Interviewer: The target is a ferric uptake regulator of the Fur family from Verrucomicrobiota, possibly just one domain of it. Its sequence is: MAYKTRQRDAIWQVVVSSDRPLTPLDICEQAGKSVEGIGIATVYRALKQMIAEGQVRHIDIPGVQPHYEAASRTHHHFFLCERCQRLFDLVGCLRGISSLLPDGFRMKRHEIVIYGDCESCVGKA

The starting binder is a nanobody, numbered sequentially along its chain: QVQLQESGGGLVQAGGSLRLSCAVSGIALYRLNVYWYRQAPGKQRELVAIIRYDGEIYYADSAKGRFTISRDNTKNTVYLQMDNLKPEDTAVYYCNAKRFMKHYWGQGTQVTVSS

Backbone model:
């Protein structure tokens, strides 16, 4: 049985309230604002437990640091800012993607990652 | 200009109900994650509920079973229905919206629950 702590609660609050997937370092920095003394090792341990319990999902994009989000999220479209390395979830339906398929092909699923500069990074040298 | 305006607060007796509103202008609601926070005197601000741009809802433990978050995209407004109110629910309630690292706050609405 996992023991619930103030540190684990702070980590969960950061993950669930975030508007984007976060790295363990992001989580550590943000959770540290509400509970002093949270180290990166504590964050990794809590994330491992939350994944095992089905509360958190790992996002694994080749060449990108691990990101984490609430397991209730069902996003398959992301934007990666190459400048700041933040990963964003994208809203909306991508019309016309099925037109890329040859006749007789049926799409079951797709995942899209768009690379570029986010609003905070665009236009900076 | 994105602006958030809370309303619907007031004084209510324990066991009563209130519905808070957060009117959003300057951006379509379906582009935002919207949060209700509250802050009681001398306490840290705490999360109450979330409704995300895709309609997913989360409730903090203190709100589960008593509070209901909802939205009306045609009125660009998020609601927090608060039922079976208790004196410990007394706080300033804030509407907050987040998307793509942008953060918007309302000015807050006072909820006071008398025993």
């Amino acid at each position: 049985m996992a023991y619930k702590t103030r540190q684990r609660d702070a980590i969960w609050q950061v993950v669930v309230s975030s508007d984007r997937p976060l790295t363990p370092l992001d989580i550590c920095e943000q959770a540290g604002k509400s509970v002093e003394g949270i180290g990166i090792a504590t964050v990794y341990r809590a994330l491992k437990q939350m994944i095992a319990e089905g509360q958190v999902r790992h996002i694994d994009i080749p060449g990108v640091q691990p990101h984490y989000e609430a397991a209730s999220r069902t996003h398959h479209h992301f934007f990666l800012c190459e400048r700041c390395q933040r990963l964003f979830d994208l809203v909306g339906c991508l019309r016309g993607i099925s037109s890329l398929l040859p006749d007789g092909f049926r799409m079951k699923r797709h995942e899209i990652v768009i690379y570029g500069d986010c609003e905070s990074c665009v236009g900076k040298a | 200009q994105v602006q958030l305006q809370e309303s619907g607060g007031g004084l209510v007796q324990a066991g009563g109900s209130l519905r808070l509103s957060c009117a959003v202008s300057g951006i379509a609601l379906y582009r935002l994650n919207v949060y209700w926070y509250r802050q009681a005197p001398g306490k840290q601000r705490e999360l109450v509920a979330i409704i995300r741009y895709d309609g997913e809802i989360y409730y903090a433990d203190s709100a589960k079973g008593r509070f209901t978050i909802s939205r009306d995209n045609t009125k660009n407004t998020v609601y927090l229905q608060m039922d079976n109110l208790k004196p410990e629910d007394t706080a300033v309630y804030y509407c907050n919206a987040k998307r793509f690292m942008k953060h918007y706050w309302g000015q807050g609405t006072q909820v006071t629950v008398s025993s």

How does it sit?

Designer: Every structure and outcome here is a computed prediction, and no affinity is measured. The binder's Y35, in CDR1, hydrogen-bonds to the backbone of target S17, at a helix end, and its Y58, in CDR2, meets W12 and V16 on that helix. Also in CDR2, R52, D54 and E56 gather around the target's loop residue R73, while Y53 reaches D89 and V91. CDR3 lies against target D19 and F88, and its K102 forms a salt bridge with target E119.

Interviewer: The first mutant has Y30→Q in CDR1, with D54→E and E56→S in CDR2. What happens?

Designer: Predicted binding is improved, and this becomes the reference, the best design so far, on which mutants are built and judged. The longer E54 keeps the salt bridge to target R73 and also reaches T74. S56 gives up glutamate's salt bridge and its hydrogen bond to target S72 but rests against R73, and the binder's R52 now bonds to S72 in place of the S18 backbone. Position 30 only grazes target V91 either way. One well-placed acid may be enough for R73, though the replacements can't be credited separately.

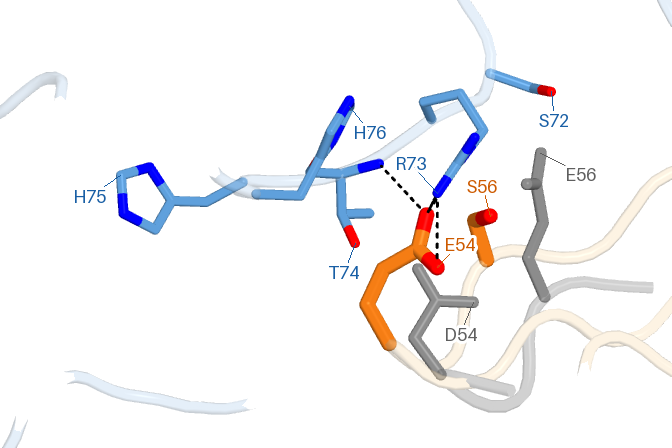
D54→E and E56→S beside target S72, R73 and T74, with old side chains in gray, new ones in orange and target residues in blue. These views use one predicted model apiece and draw its polar contacts as dashes; the text follows the consensus of the predictions, so the two can differ.

Interviewer: What about Y53→F and S56→R in CDR2, with R99→K in CDR3?

Designer: Computed binding goes down sharply, and the binder can't be placed reliably. Phenylalanine lacks the hydroxyl of Y53, which hydrogen-bonds to target D89 and the L90 backbone in the reference. Lysine may not reproduce R99's bond to the D89 backbone. Arginine at 56 brings positive charge toward target R73, a plausible but unproven cause.

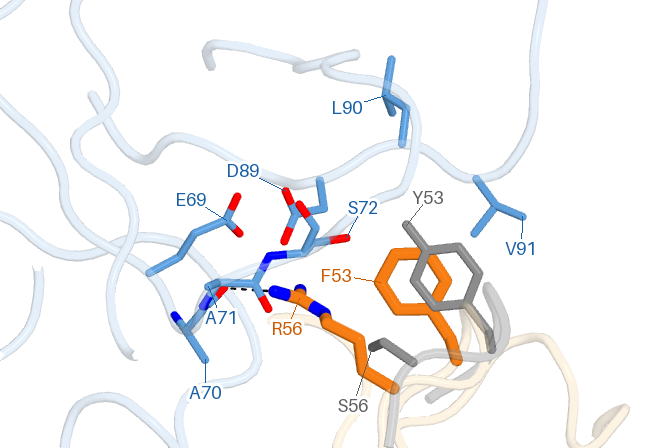
Y53→F and S56→R, shown with target S72, D89, L90 and V91.

Interviewer: And Y35→W in CDR1 with K98→H in CDR3?

Designer: That gives a large predicted loss, with no dependable binding arrangement. Tryptophan is bulkier than Y35 and has no hydroxyl to offer the target's S17 backbone. Histidine is shorter than K98 and mostly neutral, so it probably suits the acidic target D19 less well. Either could be responsible.

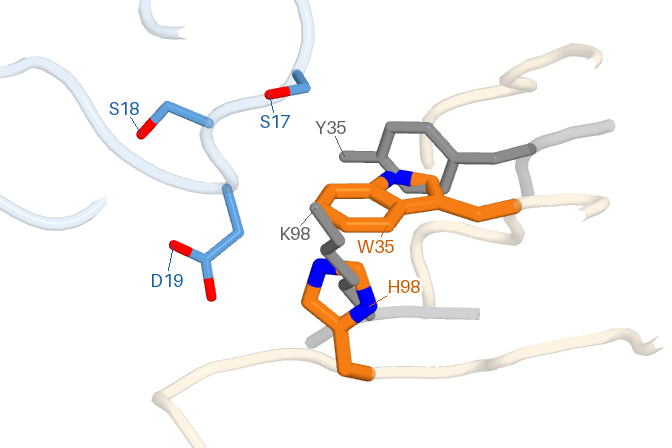
Y35→W and K98→H near target S17, S18 and D19.

Interviewer: How do R99→S and M101→I fare, both in CDR3?

Designer: Predicted binding is reduced. R99's bond to the target's D89 backbone goes, as do M101's contacts with R86 and F88, and neither new residue stays in touch with the target. Binder positions 100 and 101 also lose their backbone hydrogen bonds to target D19. Isoleucine branches close to the main chain and may shift the loop.

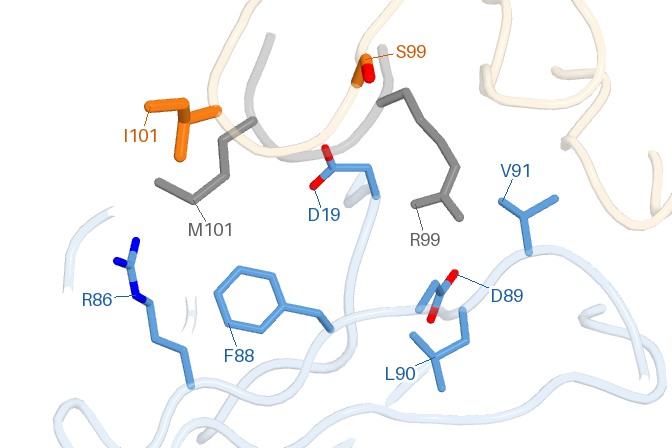
R99→S and M101→I with target D19, R86, F88 and D89.

Interviewer: Suppose we take Y35→L in CDR1 and R52→T in CDR2.

Designer: The pair is expected to reduce affinity greatly, and no trustworthy complex emerges. Leucine can't make tyrosine's hydrogen bond to target S17. Threonine is probably too short to span the target's V16 backbone, S72 and R73 as R52 does.

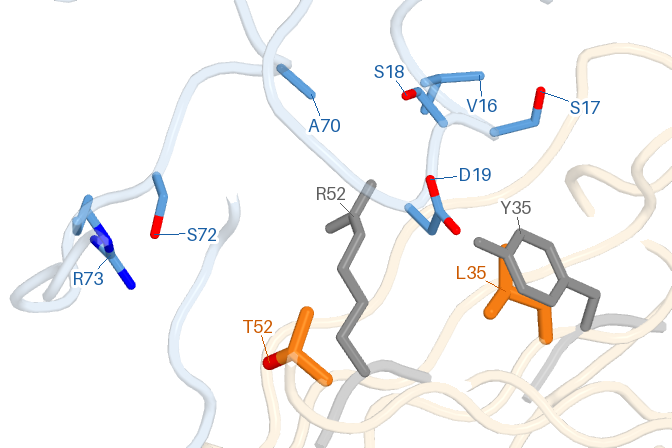
Y35→L and R52→T with target V16, S17, S72 and R73.

Interviewer: What comes of S56→K and I57→F, neighbors in CDR2?

Designer: Computed binding goes down. K56 lies against target T74 rather than R73, perhaps because like charges repel, and F57 loses isoleucine's faint touch on S72. Nearby binder residues let go too: I50 of target V16, R52 of S72, and Y53 of the L90 backbone.

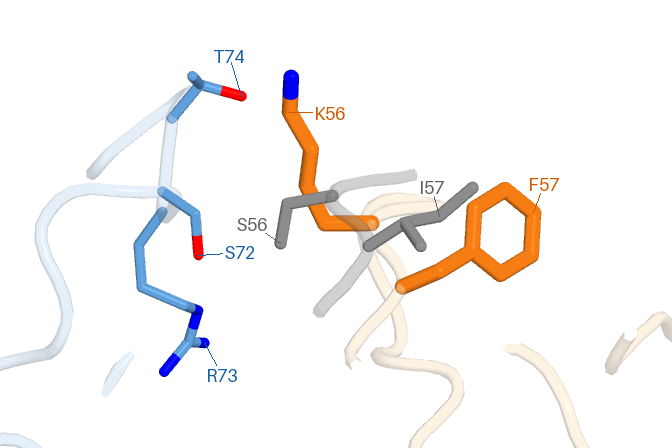
S56→K and I57→F beside target S72, R73 and T74.

Interviewer: And F100→H with M101→G in CDR3?

Designer: This is a predicted gain, and both are carried into the new reference. Each position keeps its backbone hydrogen bond to target D19, and the binder's S56 adds contact with T74. Methionine's contacts with target R86 and F88 disappear, as does R99's bond to D89, so those seem dispensable. The contacts don't fully explain the gain, although glycine's flexibility may help the backbone settle against D19.

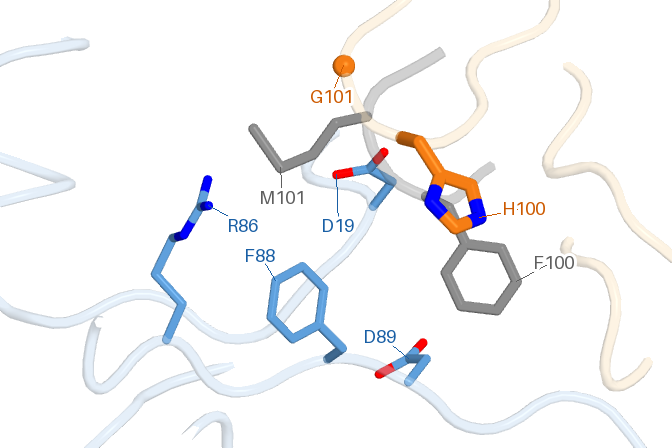
F100→H and M101→G with target D19, R86, F88 and D89.

Interviewer: Now Y35→E in CDR1, plus S56→N and Y58→W in CDR2?

Designer: Predicted binding is reduced substantially. E35 still touches target S17 but loses the backbone hydrogen bond. N56 only brushes the target's S72 to T74 stretch, and W58 keeps V16 while losing hold of W12. The binder's R52 also releases S72. New contacts from its I50 and K98 to S17 don't appear to compensate.

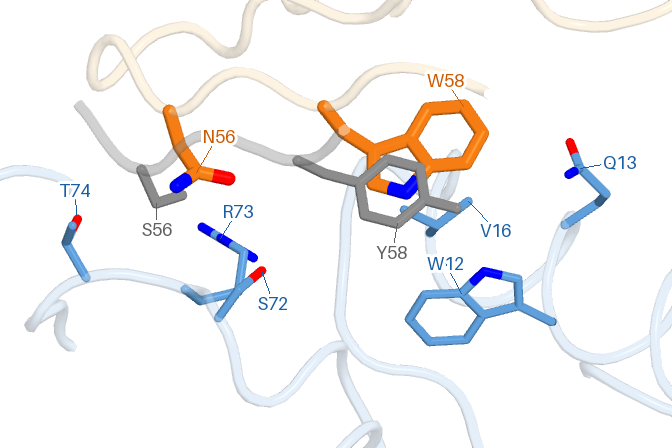
Y58→W and S56→N with target W12, V16, S72, R73 and T74.

Interviewer: What do I50→H in CDR2 and G101→P in CDR3 do?

Designer: They are predicted to diminish binding. H50 stays against target V16 and adds a bond to its backbone. But proline has no amide hydrogen to donate, and P101 loses glycine's bond to target D19, touching E119 instead. CDR2 gains bonds to target Q13, S18 and T74, while its R52 leaves S72 and its S56 leaves R73 and T74. More hydrogen bonds need not mean a better fit.

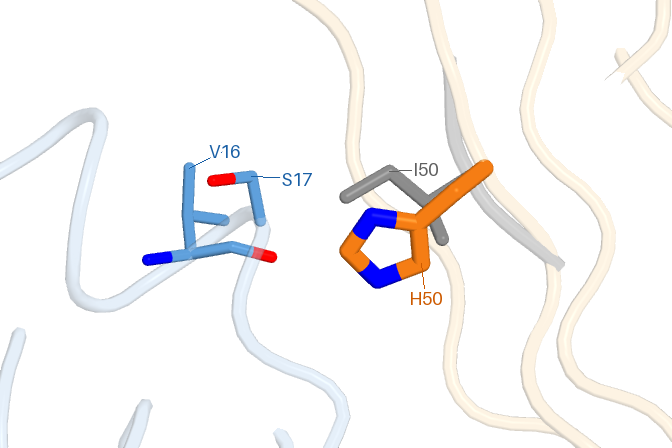
I50→H beside target V16 and S17.

Interviewer: Take R52→D in CDR2 with K98→N in CDR3.

Designer: Computed binding falls steeply, leaving the binder's position uncertain. An acid near target R73 sounds attractive, but aspartate lacks arginine's reach and would add negative charge close to the binder's own E54. Asparagine meanwhile removes the positive charge beside target D19. The two effects can't be separated.

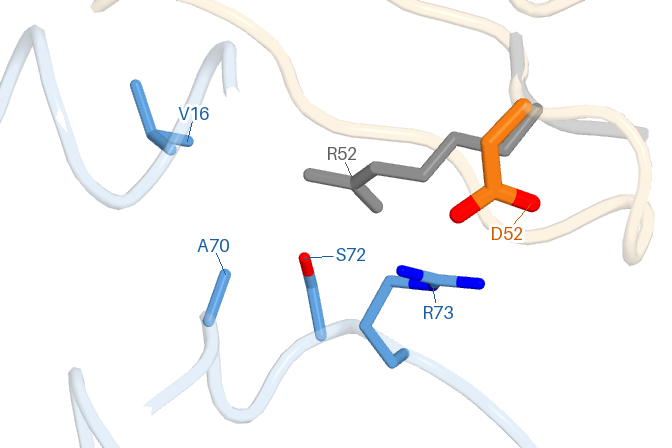
R52→D with target V16, A70, S72 and R73, the mutant laid onto the earlier design's pose.

Interviewer: How about R31→Y in CDR1 and Y53→T in CDR2?

Designer: These are expected to enhance affinity, so the reference takes on both. R31 has no lasting target contact, whereas Y31 lies against V91. T53 also touches V91, though it gives up tyrosine's hydrogen bonds to target R73, D89 and the L90 backbone. My inference is that covering this hydrophobic valine is worth more than those polar links, with the smaller threonine perhaps making room for the new ring.

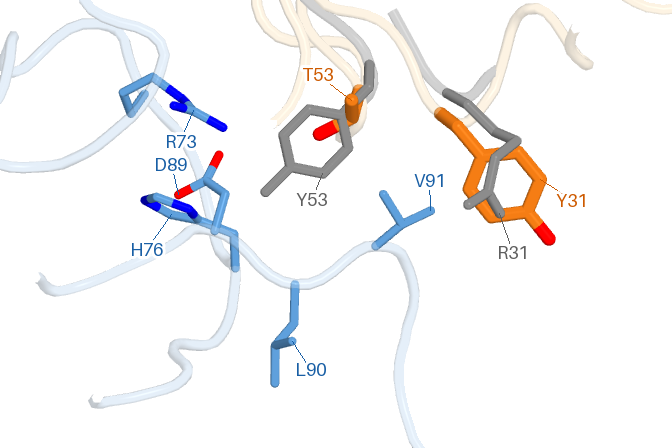
R31→Y and Y53→T with target R73, D89, L90 and V91.

Interviewer: What follows from R52→W in CDR2 and H103→Q in CDR3?

Designer: Predicted binding is essentially unchanged, and the reference stays. Tryptophan loses arginine's bond to target S72, but spreads across V16, A70 and R73 and removes the like-charge pairing with R73. The binder's E54 lets go of T74 while its S56 bonds to that backbone, and Y35 gains a bond to the target's S18 backbone. Position 103 has no stable contact either way. The trades seem to cancel.

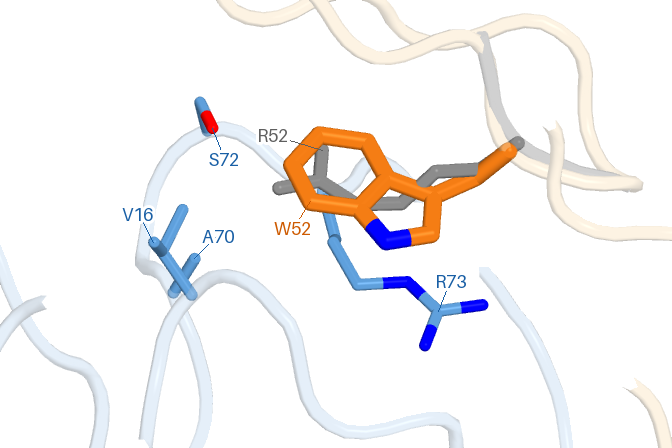
R52→W with target V16, A70, S72 and R73.

Interviewer: Then Y35→D in CDR1, with S56→G and Y58→L in CDR2?

Designer: The predicted loss is large, and the complex is too uncertain to read. Aspartate is much shorter than the tyrosine that reaches target S17, and glycine has no side chain to set against R73 and T74. Leucine can't supply Y58's hydrogen bond to target W12. Any of these could contribute.

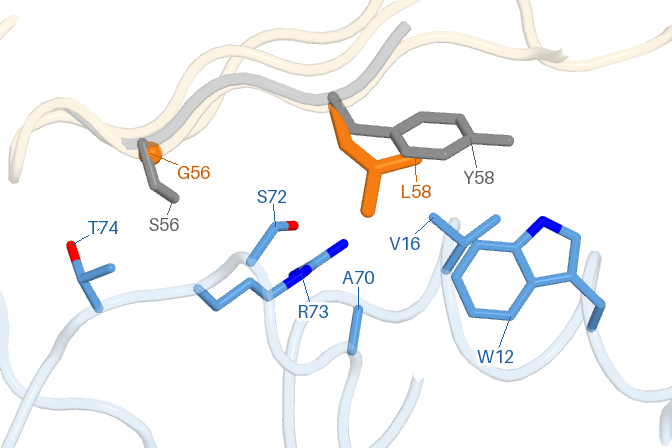
Y58→L and S56→G with target W12, V16, R73 and T74.

Interviewer: What if R52→W is paired with A28→S in CDR1?

Designer: Computed binding holds about level, so neither is kept. Position 28 makes no steady contact before or after. W52 again covers target V16, A70 and R73, and the bond to the T74 backbone again passes from binder E54 to S56. The same result with a different companion suggests that tryptophan is a fair substitute for arginine here.

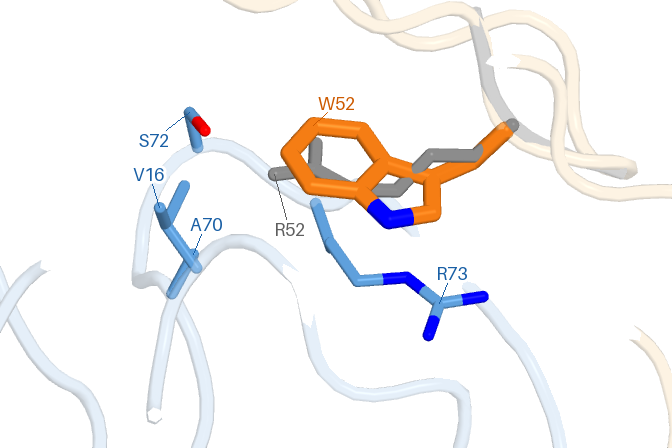
R52→W against target V16, A70, S72 and R73.

Interviewer: And R52→E in CDR2 with H100→Y in CDR3?

Designer: They are predicted to diminish binding severely, with no convincing placement. Like aspartate, glutamate at 52 may repel the binder's E54 and offers less surface to target R73. H100 bonds to target D19 through its backbone, which a larger ring could displace, so the acid isn't the only suspect.

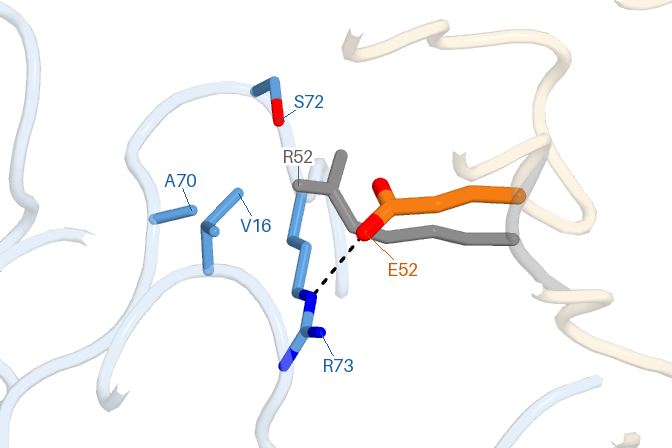
R52→E with target V16, A70, S72 and R73.

Interviewer: What about N33→Q in CDR1 and S56→P in CDR2?

Designer: Predicted binding is greatly reduced, and the model finds no settled fit. N33 sits just within reach of target S18, D19 and R73, where a longer side chain might crowd the interface. Proline restricts the backbone and could bend CDR2 away from target R73 and T74.

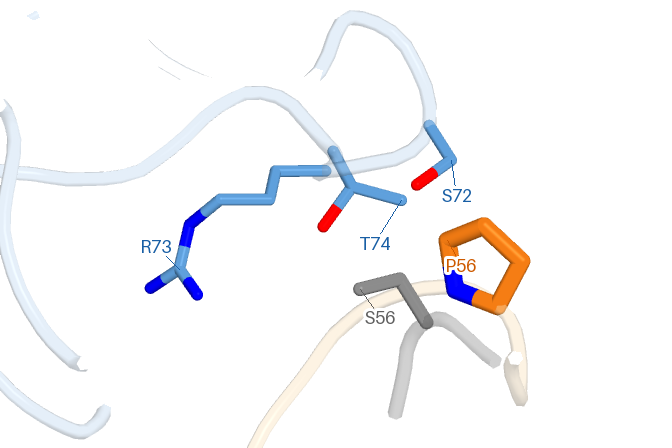
S56→P beside target S72, R73 and T74.

Interviewer: And Y35→F in CDR1 with R52→F in CDR2?

Designer: Computed binding goes down. Both rings stay in contact, F35 with target S17 and F52 with R73, but the hydrogen bonds to the S17 backbone and S72 are gone. Unlike tryptophan, F52 adds no contact with V16 or A70. The loss is milder than with other replacements at 35, hinting that both ring and hydroxyl matter.

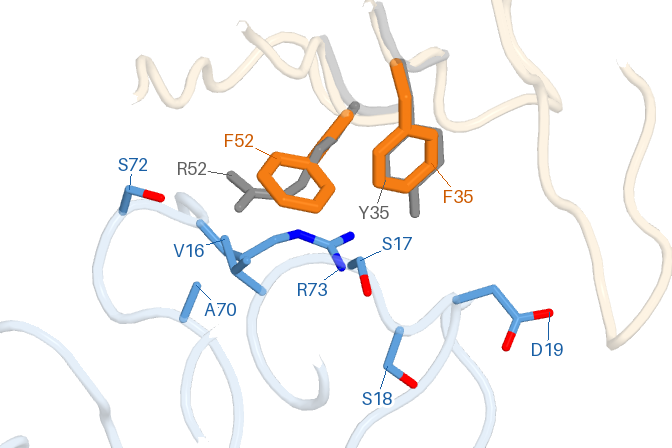
Y35→F and R52→F with target V16, S17, S72 and R73.

Interviewer: Which design comes out best overall?

Designer: The one combining Y30→Q, R31→Y, Y53→T, D54→E, E56→S, F100→H and M101→G. Its predicted binding is far better than the start's, though the modelled interface is only moderately certain. Its sequence is: QVQLQESGGGLVQAGGSLRLSCAVSGIALQYLNVYWYRQAPGKQRELVAIIRTEGSIYYADSAKGRFTISRDNTKNTVYLQMDNLKPEDTAVYYCNAKRHGKHYWGQGTQVTVSS

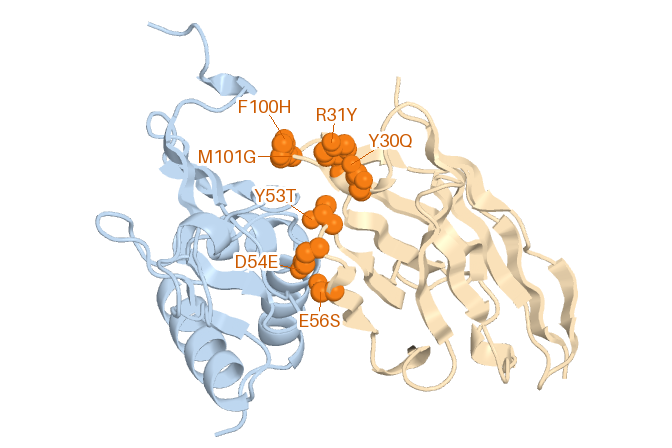
The whole final complex, with the target in pale blue, the binder in pale orange and side chains that differ from the start as orange spheres.

Interviewer: So what does this target want from a binder?

Designer: Along the target's W12 to S17 helix, the predictions favor tyrosines at binder positions 35 and 58, each supplying a ring and a hydrogen bond, with I50 against V16. Around target R73 they favor glutamate at 54, a small serine at 56, and arginine or tryptophan at 52. Target V91 suits Y31 together with T53. In CDR3, H100 and a flexible G101 present their backbone to target D19, with K98 alongside and K102 paired with E119.

The predictions disfavor mutants that replace Y35, Y58 or K98, put short or acidic residues at 52, or bring positive charge or proline to 56. The same goes for isoleucine or proline at 101, where the backbone bond to D19 is lost. Since replacements always come in groups, these preferences are firmest where several mutants agree, as at 35, 52 and 56.